Scientist: The target is a DUF4878 domain-containing protein from the Chryseobacterium group: MMKKKLLILLLSIFYTFSFSQNNYENTIKKDLTSFVQNMRSKDMDKAVEHIYPKYFNVVSKEQMKKILNLTYNNPAIKTTILDFKVLDVEKPEKINNEFFSFTNYRFKMNLKIDWTSFPNNQQIKAQISDGLYKKFGKENVIYSLKQDDYIINAKMKACAVSNNGNEWKFVIIDKNYKPELAKVLPEKILNKF

The starting minibinder is: MNELFKFLVKQYKDLFKFFKKEKNISVEELVDLLQYNGFGFFVIPFVFNKKEKKRFYEEVEKE

Predicted starting complex, target first:
């Protein structure tokens, strides 16, 4: 009798822990997906609300909205997100009352330049192709002669941050941007990339 | 080439003026921010050599 009650209690505790640990993966995936969907729909007012607020010490919210609009709402240089997928979500770590989680994701983008806006463009077309191949790797960039555009595959890492473990804000992680990210992220997180 | 260069100079000038209202920032720092935060789709990081970038920075800084 007593051993059965202890076993039932242990199973209940284990079930609760398993459910809690999976919750962050679902909530991070939900919030990152919402972030990308707001960018795909070109609603930059909503998109910037998914950014970790401390990052606005580096780039203000108004500056960020302007950057995003010029990137995704540019009629002459069209950037379209075609596909998005969360690849994995690391277990969050608590630092100073905030939870931090590295999240790997990928997206596929179409880059289309309206060459009617840029006459005498043959040399610059060749330079753009070469630059994209160098930046992303030749295997990750597909040029379409028929469409005169590019498909670019990008693997990215974000740091998801939350003060309650349920609502997550994001900062993109890049080793080359580490000096600016040092203004935003704890040293322990900075040392992990 | 000249029209794309002029277009990019105009876009970066508008941003540069906007960013400088809040903080002292160089054009090179602005380019890095745009490349990072704009997901790297502005053409400057991909196409300009060192000399062309210097000329671009000078044109963006010019009033």
């Amino acid at each position: 009798m007593m051993k059965k009650k202890l076993l039932i209690l242990l199973l209940s505790i284990f079930y609760t822990f398993s459910f809690s640990q999976n919750n962050y993966e679902n909530t991070i995936k939900k919030d990152l997906t919402s972030f990308v969907q707001n960018m795909r729909s070109k609603d930059m007012d909503k998109a910037v609300e998914h950014i970790y607020p401390k990052y606005f010490n580096v780039v203000s919210k108004e500056q960020m909205k302007k950057i995003l609009n010029l990137t995704y709402n540019n009629p002459a240089i069209k950037t379209t997100i075609l596909d998005f997928k969360v690849l994995d979500v690391e277990k969050p770590e608590k630092i100073n009352n905030e939870f931090f989680s590295f999240t790997n994701y990928r997206f596929k983008m179409n880059l289309k330049i309206d060459w009617t806006s840029f006459p005498n463009n043959q040399q610059i077309k060749a330079q753009i192709s070469d630059g994209l191949y160098k930046k992303f790797g030749k295997e990750n960039v597909i040029y379409s002669l028929k469409q005169d555009d590019y498909i670019i595959n990008a693997k990215m890492k974000a740091c998801a941050v939350s003060n309650n473990g349920n609502e997550w804000k994001f900062v993109i992680i890049d080793k080359n941007y580490k000096p600016e990210l040092a203004k935003v992220l704890p040293e322990k997180i900075l040392n992990k990339f | 080439m000249n029209e794309l260069f002029k277009f990019l100079v105009k876009q970066y000038k508008d941003l540069f003026k906007f960013f400088k209202k809040e903080k002292n920032i160089s054009v090179e720092e602005l380019v890095d921010l745009l490349q990072y935060n704009g997901f790297g789709f502005f053409v400057i990081p991909f196409v300009f050599n060192k000399k062309e970038k210097k000329r671009f920075y000078e044109e963006v800084e010019k009033e």

Where does it sit?

Colleague: Its first helix lies along target Q63, K66, L70 and F118, its second meets Y55, I172 and Y177, and its third reaches I128 and K135. Every structure and binding effect we discuss is computed, not measured.

Scientist: Are the binder mutations Y36->Q and V47->I predicted to weaken binding?

Colleague: Yes, they are. Binder Y36 rests against target Y55, I172, D174 and Y177 and hydrogen-bonds to the I172 backbone, whereas glutamine keeps only Y177. Isoleucine adds target G131 to valine's I128 contact, so the missing ring is the likelier cause.

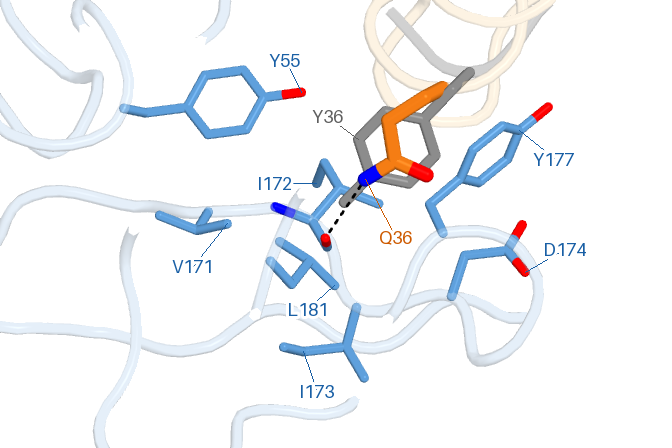
Y36->Q near target Y55, I172 and Y177, with the old side chain gray, the new one orange and target residues blue. In every panel, a dashed line is a polar contact in that particular model; the text counts only contacts that most of the models share.

Scientist: Is D32->L with Y36->L expected to be deleterious to binding?

Colleague: Yes, severely. No reliable pose emerges, so there are no new contacts to read. Binder D32 has no stable partner to lose, while leucine at 36 lacks tyrosine's flat ring and hydroxyl, which may matter more.

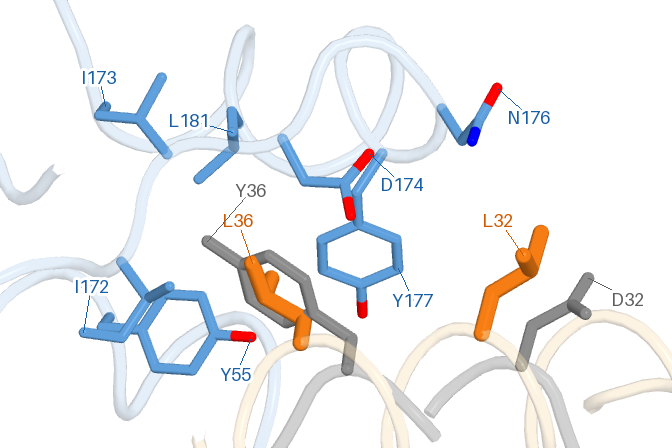
Y36->L and D32->L with target Y55, I172, D174 and Y177.

Scientist: Is the mutant with K23->R, Y36->H and F46->H a predicted upgrade for binding?

Colleague: Yes, it's an upgrade, and it becomes the parent sequence. Unlike the lysine, binder R23 hydrogen-bonds to target Q63 and the V58 backbone. H36 keeps a ring against target Y177, touches N176 and hydrogen-bonds to D174. H46 gives up phenylalanine's contacts with target L132 and K135. The new polar bonds may outweigh that loss, though no mutation is tested alone.

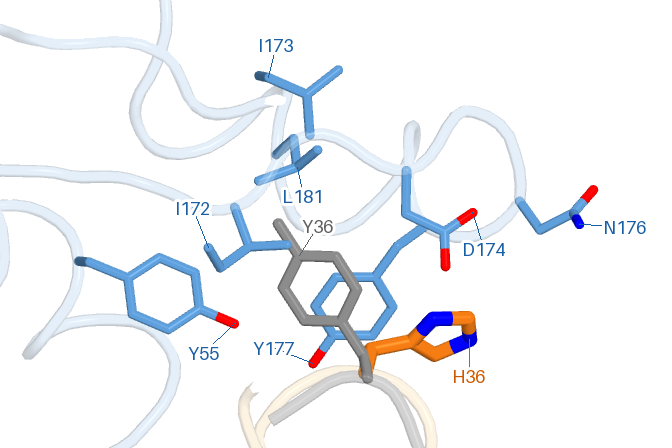
Y36->H among target Y55, D174, N176 and Y177.

Scientist: True or false: with G40->P and V47->A, the binder is predicted to bind less well than the parent sequence.

Colleague: True. Glycine only grazes the target, proline settles against its T79, M109 and L111, and alanine retains valine's contacts with its Q127 and I128. However, binder Q11 and R23 lose hydrogen bonds to target N74 and Q63. Proline's rigid backbone may suit this loop poorly.

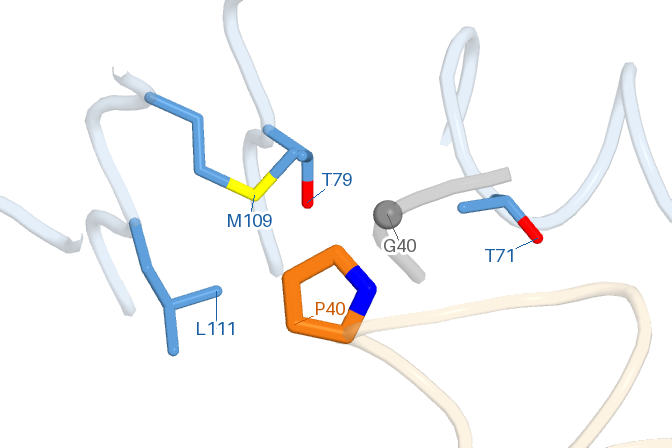
G40->P near target T79, M109 and L111, with the old binder laid onto the new pose.

Scientist: Do F19->W, L34->F, N37->Y and F39->A weaken predicted binding?

Colleague: Yes, drastically, leaving no trustworthy pose. In the parent sequence, F19, L34 and N37 all touch target I67, so enlarging them together could crowd it. Tyrosine also replaces the amide that hydrogen-bonds to target Y55 and Y177, and alanine removes a ring from target F35, M39, I51, L68 and I172.

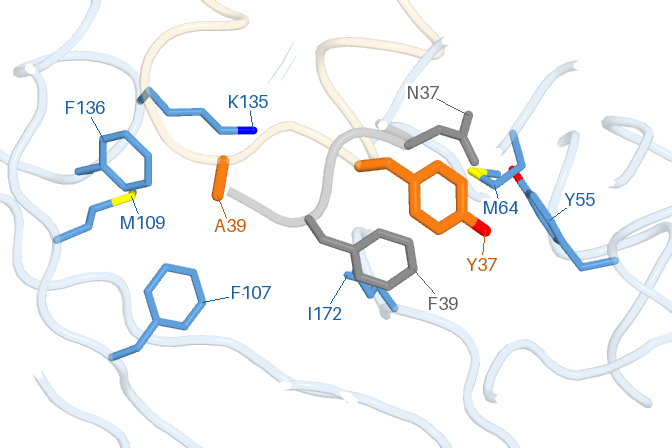
N37->Y and F39->A with target Y55, M64 and I172.

Scientist: Are F39->D, V47->E and E52->N deleterious to modelled binding?

Colleague: Yes, strongly, and the pose shifts. Binder D39 abandons phenylalanine's hydrophobic patch for a hydrogen bond to target Y72 and a salt bridge with K135. E47 moves from target Q127 and I128 to G131 and K134, and N52 loses glutamate's hydrogen bonds to target Q123 and Q127. The new charge pair apparently cannot repay these losses.

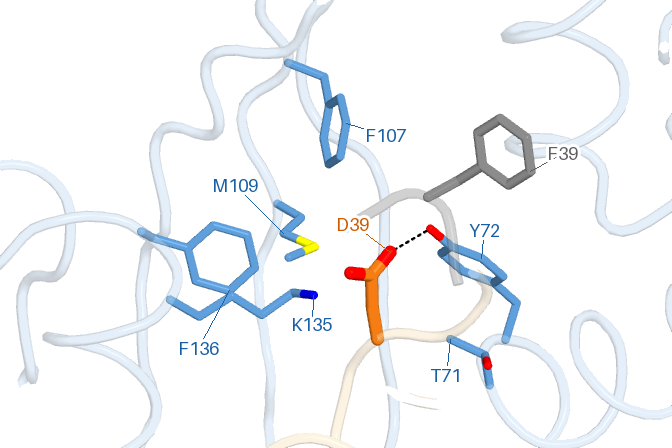
F39->D near target Y72 and K135, with the old binder laid onto the new pose.

Scientist: Do R23->K, F41->Y, I44->V and V47->I upgrade predicted binding?

Colleague: No, it's a steep downgrade. Lysine keeps the bond to the target's V58 backbone but loses Q63. Binder Y41 trades target L70, T71 and a backbone bond to K135 for I77, and the shorter V44 lets go of target I77 and I128. I47 gains a backbone bond to target Q127, but these conservative swaps seem to loosen the fit overall.

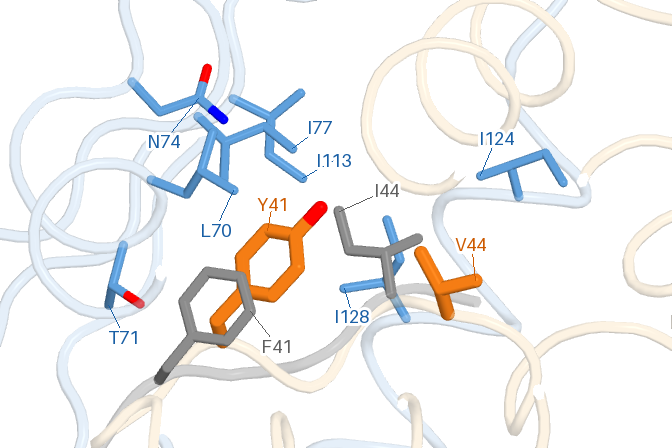
F41->Y and I44->V near target L70, T71, I77 and I128.

Scientist: True or false: F7->Y, L8->R, F19->V and E52->R leave predicted binding below that of the parent sequence.

Colleague: True. Binder Y7 adds a hydrogen bond to target N74, and R8 leans more firmly on target I77. But V19 no longer reaches target I67, and R52 bonds to target Q127 without Q123. Losing the hydrophobic cover over I67 is one plausible cost.

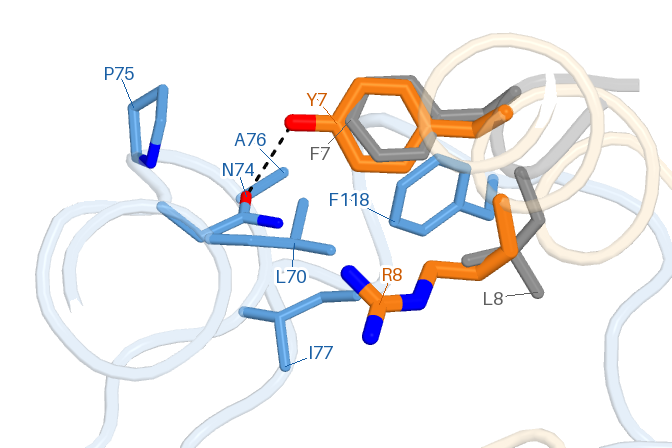
F7->Y and L8->R beside target N74, A76, I77 and F118.

Scientist: Are L15->V, F18->K, F39->Y and N49->Q expected to weaken binding?

Colleague: Yes. Binder F18 spans target E62, Q63 and K66, while lysine touches only K66, a like charge, which may be the problem. Binder Y39 keeps most of phenylalanine's patch, though a hydroxyl may be unwelcome there. V15 and Q49 firm up faint contacts with target L70 and Q127, respectively, without rescuing the mutant.

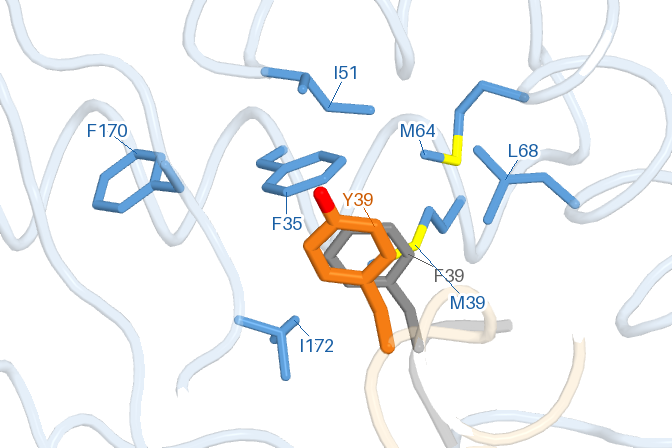
F39->Y among target F35, M39, I51, M64 and I172.

Scientist: Is R23->Y with H36->R deleterious in the predictions?

Colleague: Yes, very, and the binder finds no convincing placement. The mutant replaces both the arginine bonded to target V58 and Q63 and the histidine fitted against target D174, N176 and Y177. Arginine could in principle pair with D174, but position 36 may need a ring more than a charge.

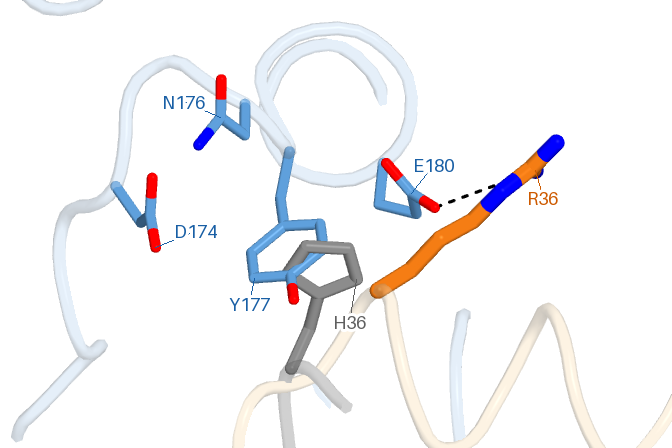
H36->R near target D174, N176, Y177 and E180.

Scientist: Is R23->Q with F39->H a predicted upgrade over the parent sequence?

Colleague: No, it's a downgrade, with a shifted pose. Glutamine merely brushes target V58 and Q63, where arginine makes hydrogen bonds. Binder H39 leaves the patch around target I51 for M109 and F136, hydrogen-bonding to Y72. A more polar ring may fit that patch poorly.

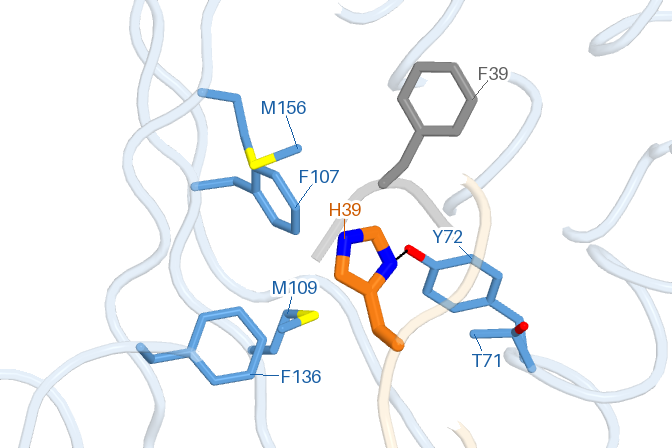
F39->H near target Y72, M109 and F136, with the old binder laid onto the new pose.

Scientist: True or false: with L4->R and F39->Y, modelled binding falls short of the parent sequence.

Colleague: True, by a wide margin. Binder L4 nestles against target W115, F118 and I124, but arginine keeps only I124, probably because charge suits that greasy surface badly. The pose shifts, and binder Y39 ends up against target Y72 and F107, away from phenylalanine's patch.

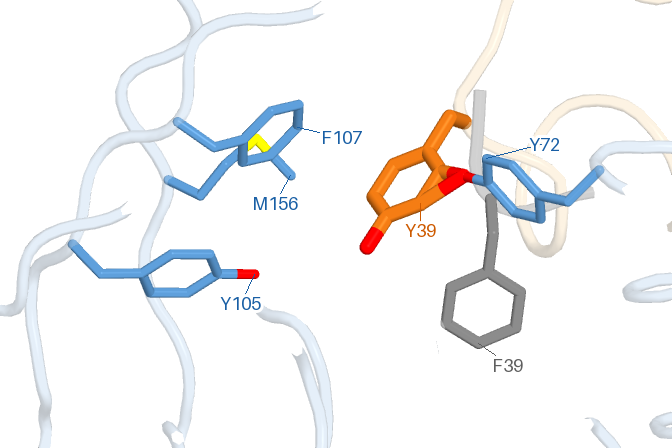
F39->Y near target Y72 and F107, with the old binder laid onto the new pose.

Scientist: Do D32->R, F39->G, V43->A and P45->E weaken computed binding?

Colleague: No, they strengthen it, giving a new parent sequence. Where aspartate has no lasting contact, binder R32 forms a salt bridge with target E180, lies against Y177 and hydrogen-bonds to the N176 backbone. Binder G39 gives up the hydrophobic patch, A43 just skims target K135, and E45, like proline, stays clear of the target. The pose shifts, so glycine's flexibility may let the helices resettle. The arginine is an attractive explanation, but it isn't isolated.

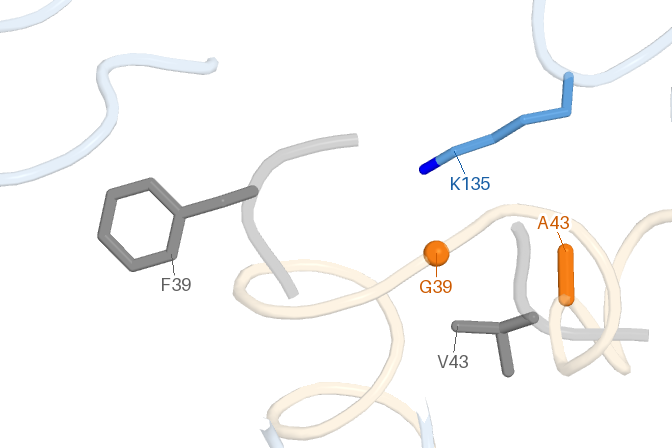
F39->G and V43->A beside target K135, with the old binder laid onto the new pose.

Scientist: Are R23->I, Q35->Y, G40->W and F42->Q predicted to be deleterious to binding?

Colleague: Yes, highly. Isoleucine touches target Q63 but loses arginine's bond to the V58 backbone. Binder Y35 contacts target K135 without the former backbone bond, and Q42 keeps target I77 but drops L70 and T71. Tryptophan reaches target M109, K135 and F136, yet, as with proline, more contact at position 40 brings no overall gain.

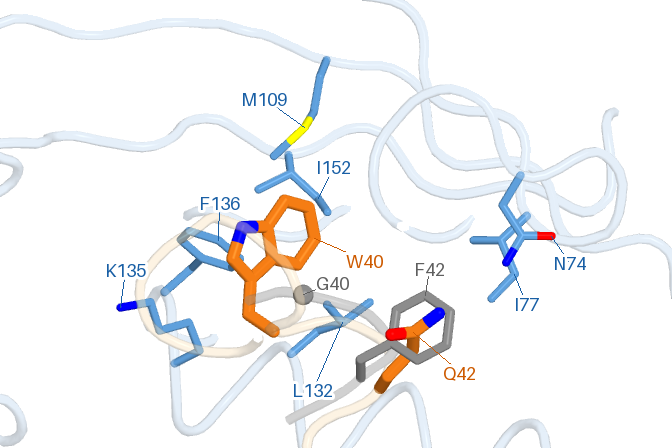
G40->W and F42->Q with target I77, M109, K135 and F136.

Scientist: Is L34->A with V47->A an upgrade for expected binding?

Colleague: No, it's a sideways move, and the parent sequence stays. Binder L34 covers target I67 and L70, while alanine hardly reaches I67. A47 loses a backbone bond to target Q127 but still touches it and adds D130. Binder L15 picks up target I67, perhaps compensating.

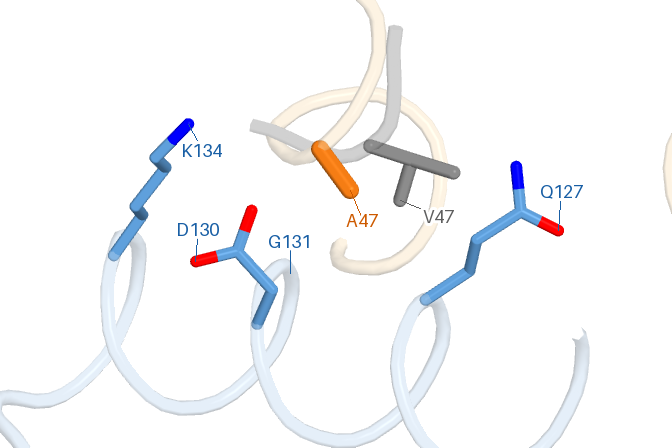
V47->A near target Q127, D130 and G131.

Scientist: True or false: Q11->L and F42->H make a poorer predicted binder than the parent sequence.

Colleague: True, much poorer. Leucine keeps glutamine's contact with target L70 but cannot hydrogen-bond to N74. Binder H42 leaves target L70, T71 and I77 for K135 and F136. Together with the glutamine variant, this suggests position 42 prefers a hydrophobic side chain.

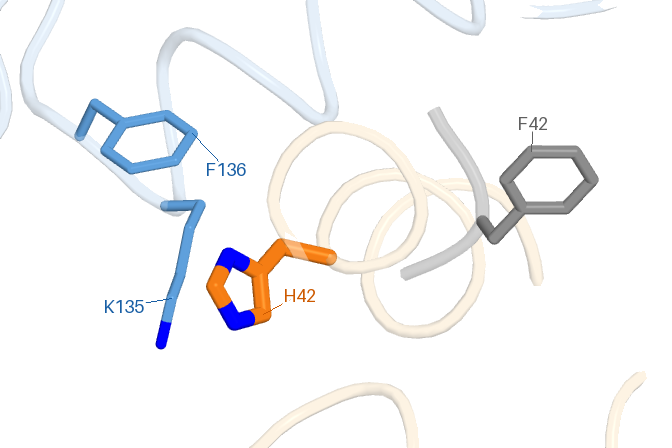
F42->H near target K135 and F136, with the old binder laid onto the new pose.

Scientist: Does F41->L with V47->A weaken predicted binding?

Colleague: No, it strengthens it, and both mutations are kept. Binder L41 holds on to target I77, exchanging I113 and I128 for N74, while A47 moves from target Q127 to D130. Binder L4 and L15 gain target F118 and L70, respectively. Since V47->A also appears in the neutral mutant, leucine may be the helpful change, perhaps by letting the first helix sit closer.

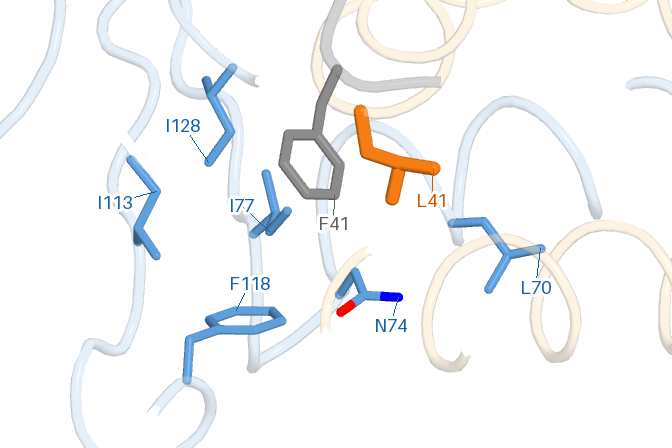
F41->L among target N74, I77, I113 and I128.

Scientist: Which design comes out best overall?

Colleague: That last mutant, predicted to bind far better than the start, with a confidently modelled interface. It carries K23->R, D32->R, Y36->H, F39->G, F41->L, V43->A, P45->E, F46->H and V47->A: MNELFKFLVKQYKDLFKFFKKERNISVEELVRLLQHNGGGLFAIEHAFNKKEKKRFYEEVEKE

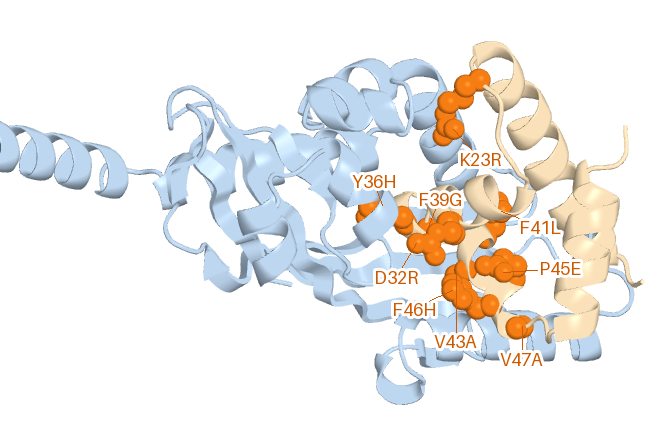
The final complex, with the target pale blue, the binder pale orange and side chains that differ from the start as orange spheres.

Scientist: So what does this target want from a binder?

Colleague: The predictions favor hydrophobic side chains along the first helix: binder L4 and F7 around target F118, and L15, F18 and F19 along the target helix from E62 to L70. Polar links accompany them, from binder Q11 to target N74 and from binder R23 to the target's V58 backbone.

In the second helix, they favor arginine at 32 facing target E180, a ring such as histidine at 36 against target Y55, I172 and Y177, and asparagine at 37 bonding to target Y55. Beyond that, they favor glycines at binder 39 and 40, then hydrophobic L41, F42 and I44 against target I77, L70 and I128, respectively, with alanine sufficient at 47.

Because mutations come in groups, the warnings are inferences. The predictions argue against charge at binder 4, losing the ring at 36, polar side chains at 39 or 42, proline or tryptophan at 40, and enlarging several residues around target I67 at once.